Edits to a nanobody directed at a bacterial FkbM methyltransferase domain

Target, a methyltransferase FkbM domain-containing protein: MPTIKGALRRLKEAFQVACFPNKFYIYPKDKYLYHNLSYSQEGEDMMLARFFLEQTQGFYVDVGAHHPQRFSNTYYFYLKGWRGINIDAMPGSMENFNKLRPEDINLEFPISDSNQTLTYYEFNEPALNGFCEKTAHERDGLRHYKIIDEKKLITYTLAEILDKYLPLNQEIDFLNIDVEGLDCQVLKSNNWQKYRPKMVLIEDLNLSSLSCIEESTVAAFMNKQDYKLYGKSVCTLIFTAKS

Starting nanobody (VHH): QVQLVESGGGPVEAGGSLRLSCAASGRSLSGYILAWFRQAPGKEREFLSVLFWNSGNTSIADSVKGRFTMSRDPAKITVYLQMNGLKPEDTAVYYCAAADPFSVFYVDEAEEYADWGQGTQVTVSS

Predicted structure:
């Protein structure tokens, strides 16, 4: 039979979770001992946590942020009190960020290597909305699905976004780039003379192992910017500034 | 605030050509976009084209692609709309608009633009 003290503790915990869902709570003894909670897809946040050990505050930039919590390389740090800029191209993507991460700078911008237009295809089913022309036309006319609108967005360079939105004199602790098919273009669009993150994370699906690193155009570019390879997850390369 | 003045409109016969000009003033256009819209009687403003001032890059609406082109002259701080193969359905008031791109979500939606010219009438006769 549970003790009165044990029953009161469980009631208090349930109340705190229901009333304060955004707060970090102390885990029950023995249930979570010796574990780390990761929000990233491949544990990248745990690799960054090791690098930034003892650093209680920091600033991130996340290009292709997608969701405020799910598969996030930044949410672990947000919970620790870090802040940053979250960027995603999908119209409406920042609604959940503004609700769950209101202290961050949450921006809806497509990022590319230049200013150009990008067509956004809207369907009668919002889950099918996207930027890929081929996929949109393949879906148009399947079952009851159809394109109901085509809107044109402006693409921006990462340098332009940082020039406008990065707080004055703010250093960037890490930059994460995970944009479907445009990762290298986003990488090249930064002003590496002006904005030098301590760590850079970028998806590279063409590099299956570290033994192929000499063939990586991303690695070659980062080396020219005076960054060195720090580590690799399954799909992500991690670089650190040499000085 | 950008001040915009369109010119070059007027009557033209079907199949003809016109070049519209939009002279800009009042502030630096660095980083700005300029767009052409038109409005036929009883209709909403229709997006035609956009130009990114810094690069000179343009995008043209599908409805006029191949007939209309947009360009700029940086020295005169002016953008142009070259209209070829004009049809009676091209009859409209043509407007130049400008915006700071960071205030624009959809480049092809007229309500997103803060600065507008007075417009120039183009009338295409059959």
């Amino acid at each position: 039979m549970p003790t009165i003290k044990g029953a009161l503790r469980r009631l208090k915990e349930a109340f705190q979770v229901a009333c304060f869902p955004n707060k970090f709570y102390i885990y029950p003894k023995d249930k979570y001992l010796y574990h780390n909670l990761s929000y990233s897809q491949e544990g990248e946040d745990m690799m960054l946590a090791r690098f930034f050990l003892e650093q209680t505050q920091g600033f991130y930039v996340d290009v292709g942020a997608h969701h405020p919590q799910r598969f996030s390389n930044t949410y672990y740090f947000y919970l620790k009190g870090w802040r940053g800029i979250n960027i995603d191209a999908m119209p409406g993507s920042m609604e959940n960020f503004n609700k769950l991460r209101p202290e961050d700078i949450n921006l809806e911008f497509p990022i590319s290597d230049s200013n150009q237009t990008l067509t956004y295809y809207e369907f009668n089913e919002p889950a099918l909305n996207g930027f890929c022309e081929k996929t949109a036309h393949e879906r148009d006319g399947l079952r009851h699905y159809k394109i109901i609108d085509e809107k044109k967005l402006i693409t921006y360079t990462l340098a332009e976004i940082l020039d406008k939105y990065l707080p004055l004199n703010q250093e960037i602790d890490f930059l994460n780039i995970d944009v479907e098919g445009l990762d290298c273009q986003v990488l090249k669009s930064n002003n590496w003379q002006k904005y030098r993150p301590k760590m850079v994370l970028i998806e590279d699906l063409n590099l299956s192992s570290l033994s192929c690193i000499e063939e990586s155009t991303v690695a070659a570019f980062m080396n020219k910017q005076d960054y060195k390879l720090y580590g690799k997850s399954v799909c992500t390369l991690i670089f650190t500034a040499k000085s | 605030q950008v001040q915009l003045v369109e010119s070059g409109g007027g009557p033209v016969e079907a199949g003809g050509s016109l070049r519209l000009s939009c002279a800009a003033s009042g502030r630096s256009l660095s980083g700005y976009i300029l767009a052409w819209f038109r409005q036929a009687p009883g209709k909403e403003r229709e997006f035609l084209s956009v130009l990114f001032w810094n690069s000179g890059n343009t995008s043209i609406a599908d409805s006029v692609k191949g007939r209309f082109t947009m360009s700029r002259d940086p020295a005169k701080i002016t953008v142009y709309l070259q209209m070829n193969g004009l049809k009676p359905e091209d009859t409209a008031v043509y407007y130049c608009a400008a915006a700071d791109p960071f205030s624009v979500f959809y480049v092809d939606e007229a309500e997103e633009y803060a600065d507008w010219g007075q417009g120039t009438q183009v009338t295409v006769s059959s």

Residues are numbered sequentially along each chain, not by an antibody scheme. The site on the target includes a strand from Glu150 to Ile154, strand residues Phe109, Gln116 and Thr117, loop residues Pro91, Ser114, Asn115 and Tyr156, and helix residues Glu160, Ile161, Lys164 and Tyr165. All structures and outcomes are computed predictions, and no binding was measured. Each mutant is compared with the parent sequence, the best design up to that point.

1. The first mutant changes the binder's Val107 to Thr in CDR3. The starting nanobody cannot be placed reliably on the target, so the valine has no defined partners. The mutant ranks worse and is dropped. It too lacks a dependable pose, leaving no contacts to explain the difference.

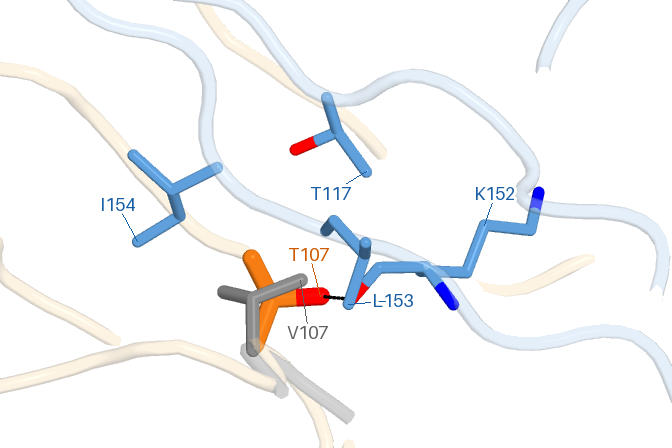
Val107 to Thr near target Lys152 and Ile154, with the old side chain gray, the new one orange and target residues blue. In every panel, a dashed line is a polar contact in that particular model; some don't hold up in repeat predictions, and the text doesn't count them.

2. Two edits come together, Ser59 to Gly in CDR2 and Asp108 to Asn in CDR3, neither at a position with defined contacts. The pair is predicted to improve binding, giving a new parent sequence with a credible pose. Gly59 only grazes target Thr117, while Asn108 hydrogen-bonds to the backbone of target Glu150 and Lys152 and rests against Lys151 and Lys152. Removing a negative charge near Glu150 may help, but neither edit is tested alone.

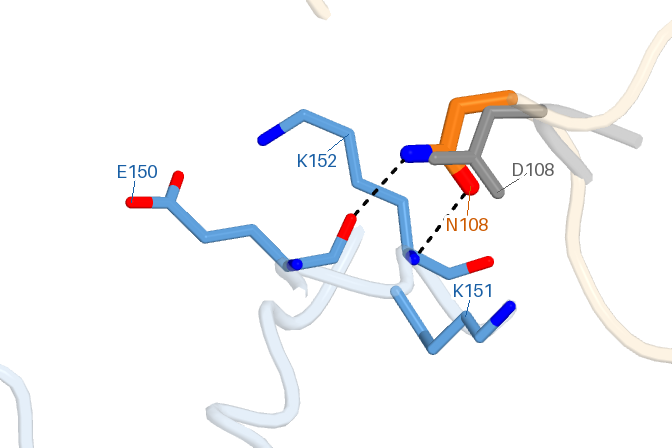
Asp108 to Asn beside target Glu150, Lys151 and Lys152.

3. This mutant combines Tyr106 to Ile and Val107 to Phe in CDR3. The tyrosine lies against target Lys151 and Leu153; the valine contacts Lys152 and Ile154 and shares a backbone-to-backbone hydrogen bond with Lys152. Predicted affinity decreases sharply, and the parent stays. No reliable pose remains. A bulky ring might disturb the backbone pairing, although either edit could be responsible.

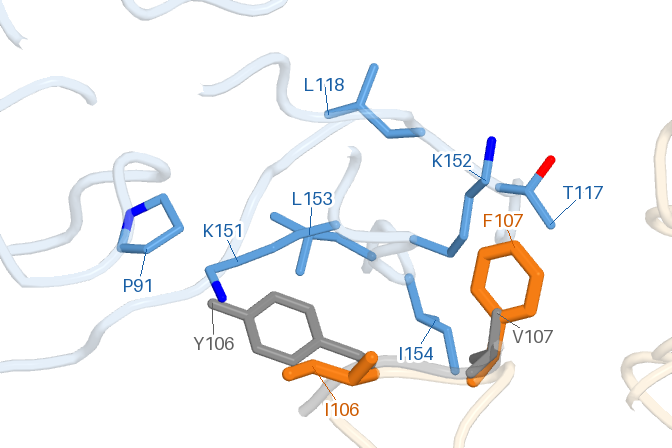
Tyr106 to Ile and Val107 to Phe along target residues Lys151 to Ile154.

4. Tyr106 to Asn replaces the ring lying on target Lys151 and Leu153 with a small amide. The edit is predicted to be deleterious and is not kept. Asn106 retains Lys151 and hydrogen-bonds to the Lys152 backbone, but loses Leu153. Binder Pro101 and Phe105 gain packing, while binder Asn108 gives up its Lys151 contact and its bond to Lys152. These mixed changes do not clearly explain the result.

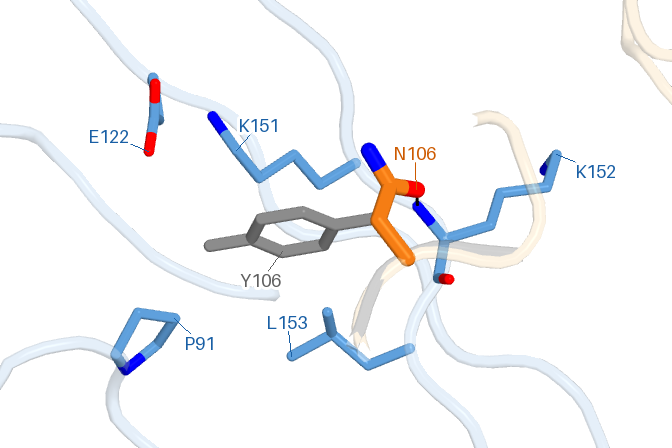
Tyr106 to Asn near target Lys151, Lys152 and Leu153.

5. The binder's Phe102, in CDR3, sits among target Phe109, Tyr156, Ile161, Lys164 and Tyr165. Changing Phe102 to Arg is predicted to impair binding severely, so the parent is retained. The mutant cannot be placed with confidence, probably because a charged group suits this largely hydrophobic patch poorly.

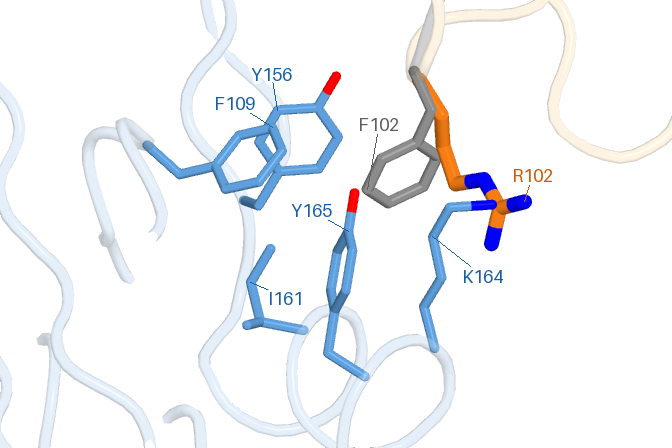
Phe102 to Arg, overlaid on the parent's pose, among target Phe109, Tyr156, Ile161, Lys164 and Tyr165.

6. Tyr106 to Asp puts an acid in place of the ring against target Lys151 and Leu153. This mutant ranks better and becomes the parent sequence. Asp106 makes the same contacts as Asn106, touching Lys151 and bonding to the Lys152 backbone. Binder Pro101, Val104 and Phe105 gain packing, while binder Phe47 and Asn108 lose some contacts. Since the similarly sized amide fares worse, attraction to the two target lysines is a plausible cause, though no salt bridge appears.

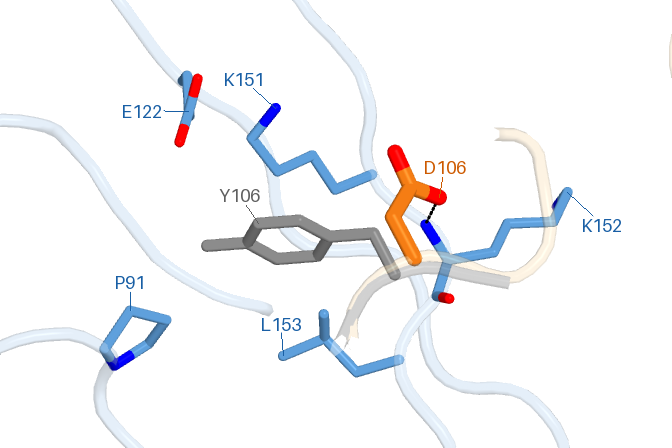
Tyr106 to Asp near target Lys151, Lys152 and Leu153.

7. Phe102 to Leu is paired with Asn108 to Gly. The phenylalanine contacts target Phe109, Tyr156, Ile161 and Lys164, and the asparagine bonds to the Glu150 backbone and touches Lys152. Together the edits are predicted to be very harmful, and both are discarded. The pose becomes uncertain. Leucine may fill the patch less well, and glycine has no side chain to offer the strand, but their effects cannot be separated.

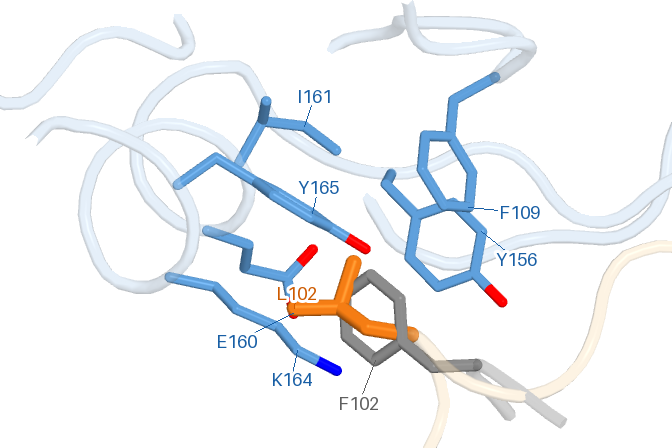
Phe102 to Leu near target Phe109, Tyr156, Ile161 and Lys164.

8. In CDR2, Asn57 to Leu alters a residue that hydrogen-bonds to the backbone of target Asn115. A large decrease in predicted affinity follows, leaving the parent unchanged. No trustworthy pose is found. Leucine is similar in size but its side chain cannot hydrogen-bond, which suggests that this loop needs a polar partner.

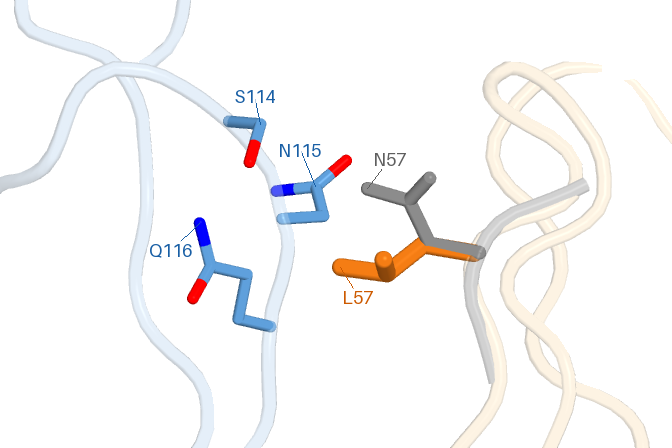
Asn57 to Leu, overlaid on the parent's pose, beside target Ser114, Asn115 and Gln116.

9. Pro101 to Lys changes a CDR3 residue that rests on target Tyr156 and hydrogen-bonds to it through the binder's backbone. The edit is predicted to be highly beneficial and is carried forward. Lys101 keeps both interactions, adds packing and a hydrogen bond with target Asn115, and forms a salt bridge with Glu160. Binder Phe47 also regains contact with target Lys152. The gain likely comes from a long, positive side chain reaching partners that proline cannot.

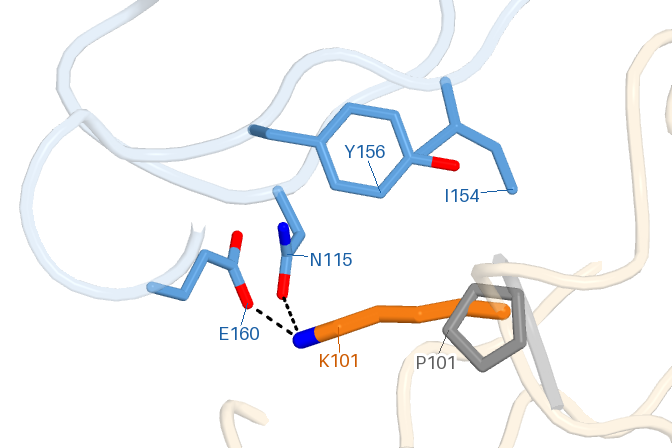
Pro101 to Lys among target Asn115, Tyr156 and Glu160.

10. Asn108 to Gln lengthens by one methylene the amide that bonds to the target's Glu150 backbone and touches Lys152. It is predicted to be helpful, and the mutant becomes the parent sequence. Gln108 makes the same contacts, while binder Phe47 loses Lys152 again, so the contacts do not account for the gain.

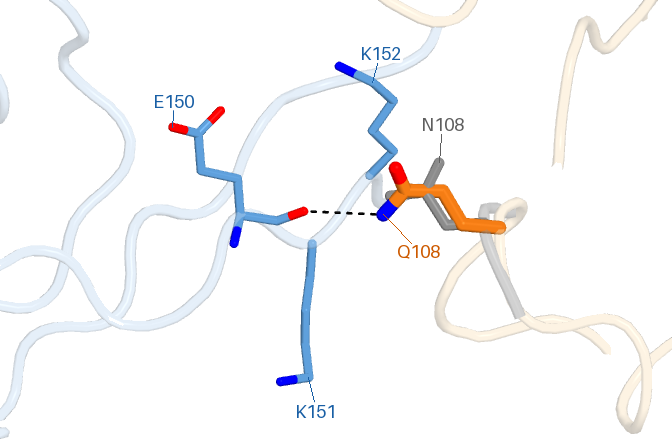
Asn108 to Gln beside target Glu150, Lys151 and Lys152.

11. Lys101 to Arg keeps the positive charge at a position engaging target Asn115, Tyr156 and Glu160. The mutant ranks worse, and lysine stays. Arg101 preserves the salt bridge and the Tyr156 interactions but loses Asn115 entirely. Charge alone therefore seems to supply only part of lysine's advantage.

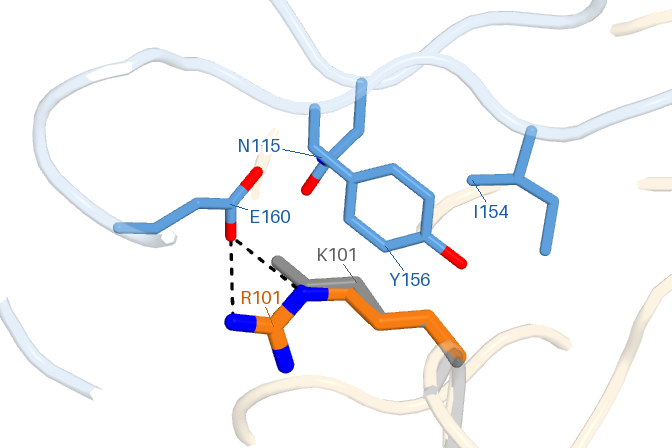
Lys101 to Arg among target Asn115, Tyr156 and Glu160.

12. The binder's Phe52, in CDR2, covers target Asn115, Gln116, Thr117 and Ile154. With the edit Phe52 to Asn, predicted affinity decreases greatly, and the mutant is set aside. It has no reliable placement, presumably because a small polar group cannot cover the surface spanned by the ring.

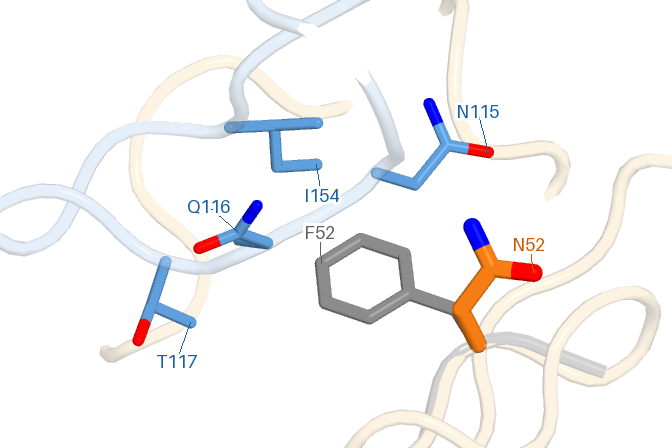
Phe52 to Asn, overlaid on the parent's pose, against target Asn115, Gln116, Thr117 and Ile154.

13. Phe102 to Asn substitutes an amide for the ring, which now touches target Phe109, Tyr156, Glu160, Ile161 and Lys164. This is predicted to be strongly deleterious and is not adopted. Confidence in the pose is lost, as with arginine, suggesting that the patch disfavors polar replacements even without a charge.

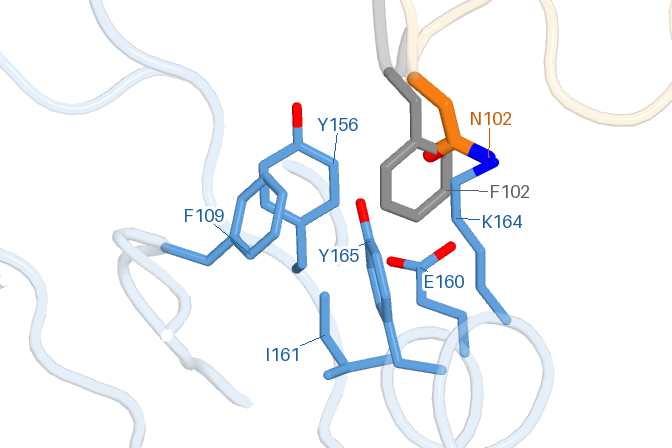
Phe102 to Asn, overlaid on the parent's pose, near target Phe109, Tyr156, Glu160, Ile161 and Lys164.

14. Val107 to Thr is tried on the current parent, where the valine pairs its backbone with target Lys152 and packs against Lys152 and Ile154. The mutant ranks far worse, so valine remains. No dependable pose emerges. The two residues are nearly alike in shape, so the likely cost is a hydroxyl replacing a methyl against nonpolar surface.

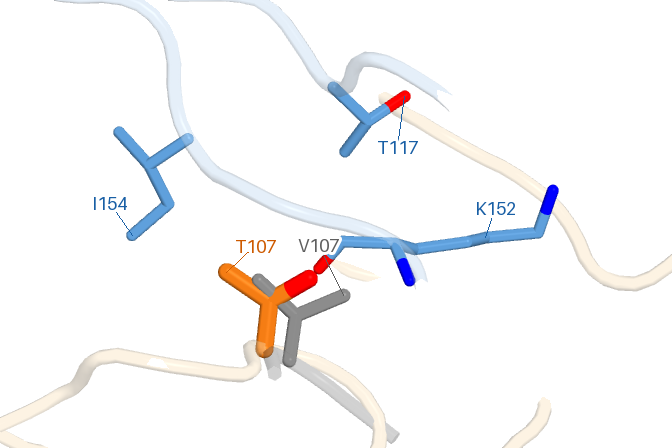
Val107 to Thr, overlaid on the parent's pose, near target Thr117, Lys152 and Ile154.

15. Phe102 to Val places a small hydrophobic residue where the ring meets target Phe109, Tyr156, Glu160, Ile161 and Lys164. The edit is predicted to impair binding greatly and is dropped. The nanobody shifts, leaving Val102 just brushing target Gln41 and breaking the bond between binder Lys101 and target Asn115. The patch appears to require bulk as well as hydrophobicity.

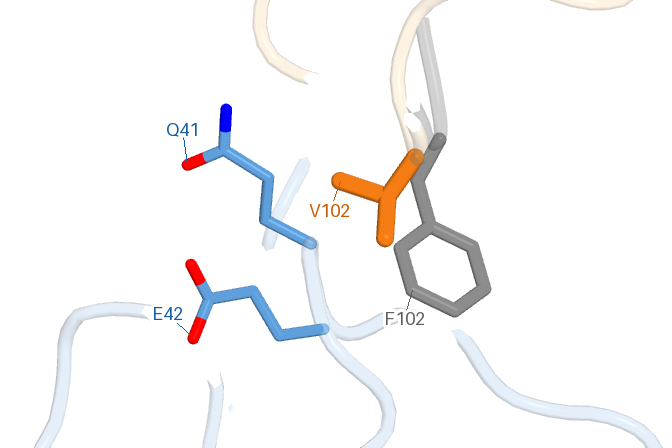
Phe102 to Val near target Gln41 and Glu42, with the parent binder overlaid on the mutant's pose.

The best design overall is mutant 10, which carries Ser59 to Gly, Pro101 to Lys, Tyr106 to Asp and, relative to the start, Asp108 to Gln. It ranks far better than the starting nanobody, and its interface is predicted with confidence.

Final sequence: QVQLVESGGGPVEAGGSLRLSCAASGRSLSGYILAWFRQAPGKEREFLSVLFWNSGNTGIADSVKGRFTMSRDPAKITVYLQMNGLKPEDTAVYYCAAADKFSVFDVQEAEEYADWGQGTQVTVSS

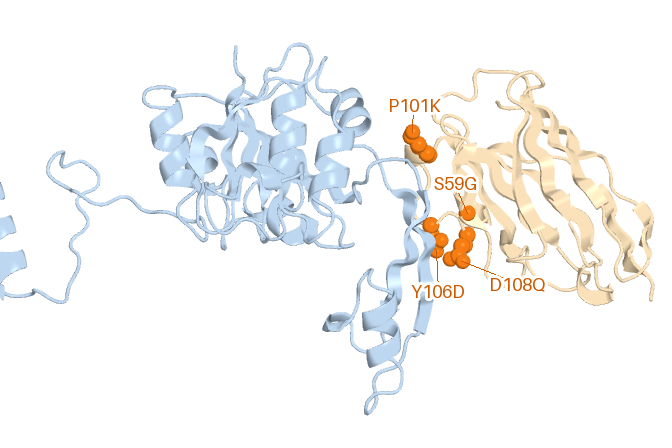
The final complex, with the target pale blue, the binder pale orange and side chains that differ from the start as orange spheres.

Against this target, the predictions favor aromatic rings at two binder positions: Phe102 in the patch around target Phe109, Tyr156 and Ile161, and Phe52 across Asn115 to Thr117 and Ile154. They favor lysine at binder position 101, reaching both Asn115 and Glu160, and a hydrogen-bonding Asn57 beside the Ser114 and Asn115 loop. Along the target's Glu150 to Ile154 strand, they favor an acid at binder position 106, a compact nonpolar valine at 107 and a glutamine at 108. Binder Val104 and Phe105 add packing here, and binder Asp62 lies close to the like-charged target Glu150, but none of the three is varied. The predictions argue against small or polar replacements for either ring, leucine at 57, arginine in place of lysine at 101, asparagine at 106 and threonine at 107.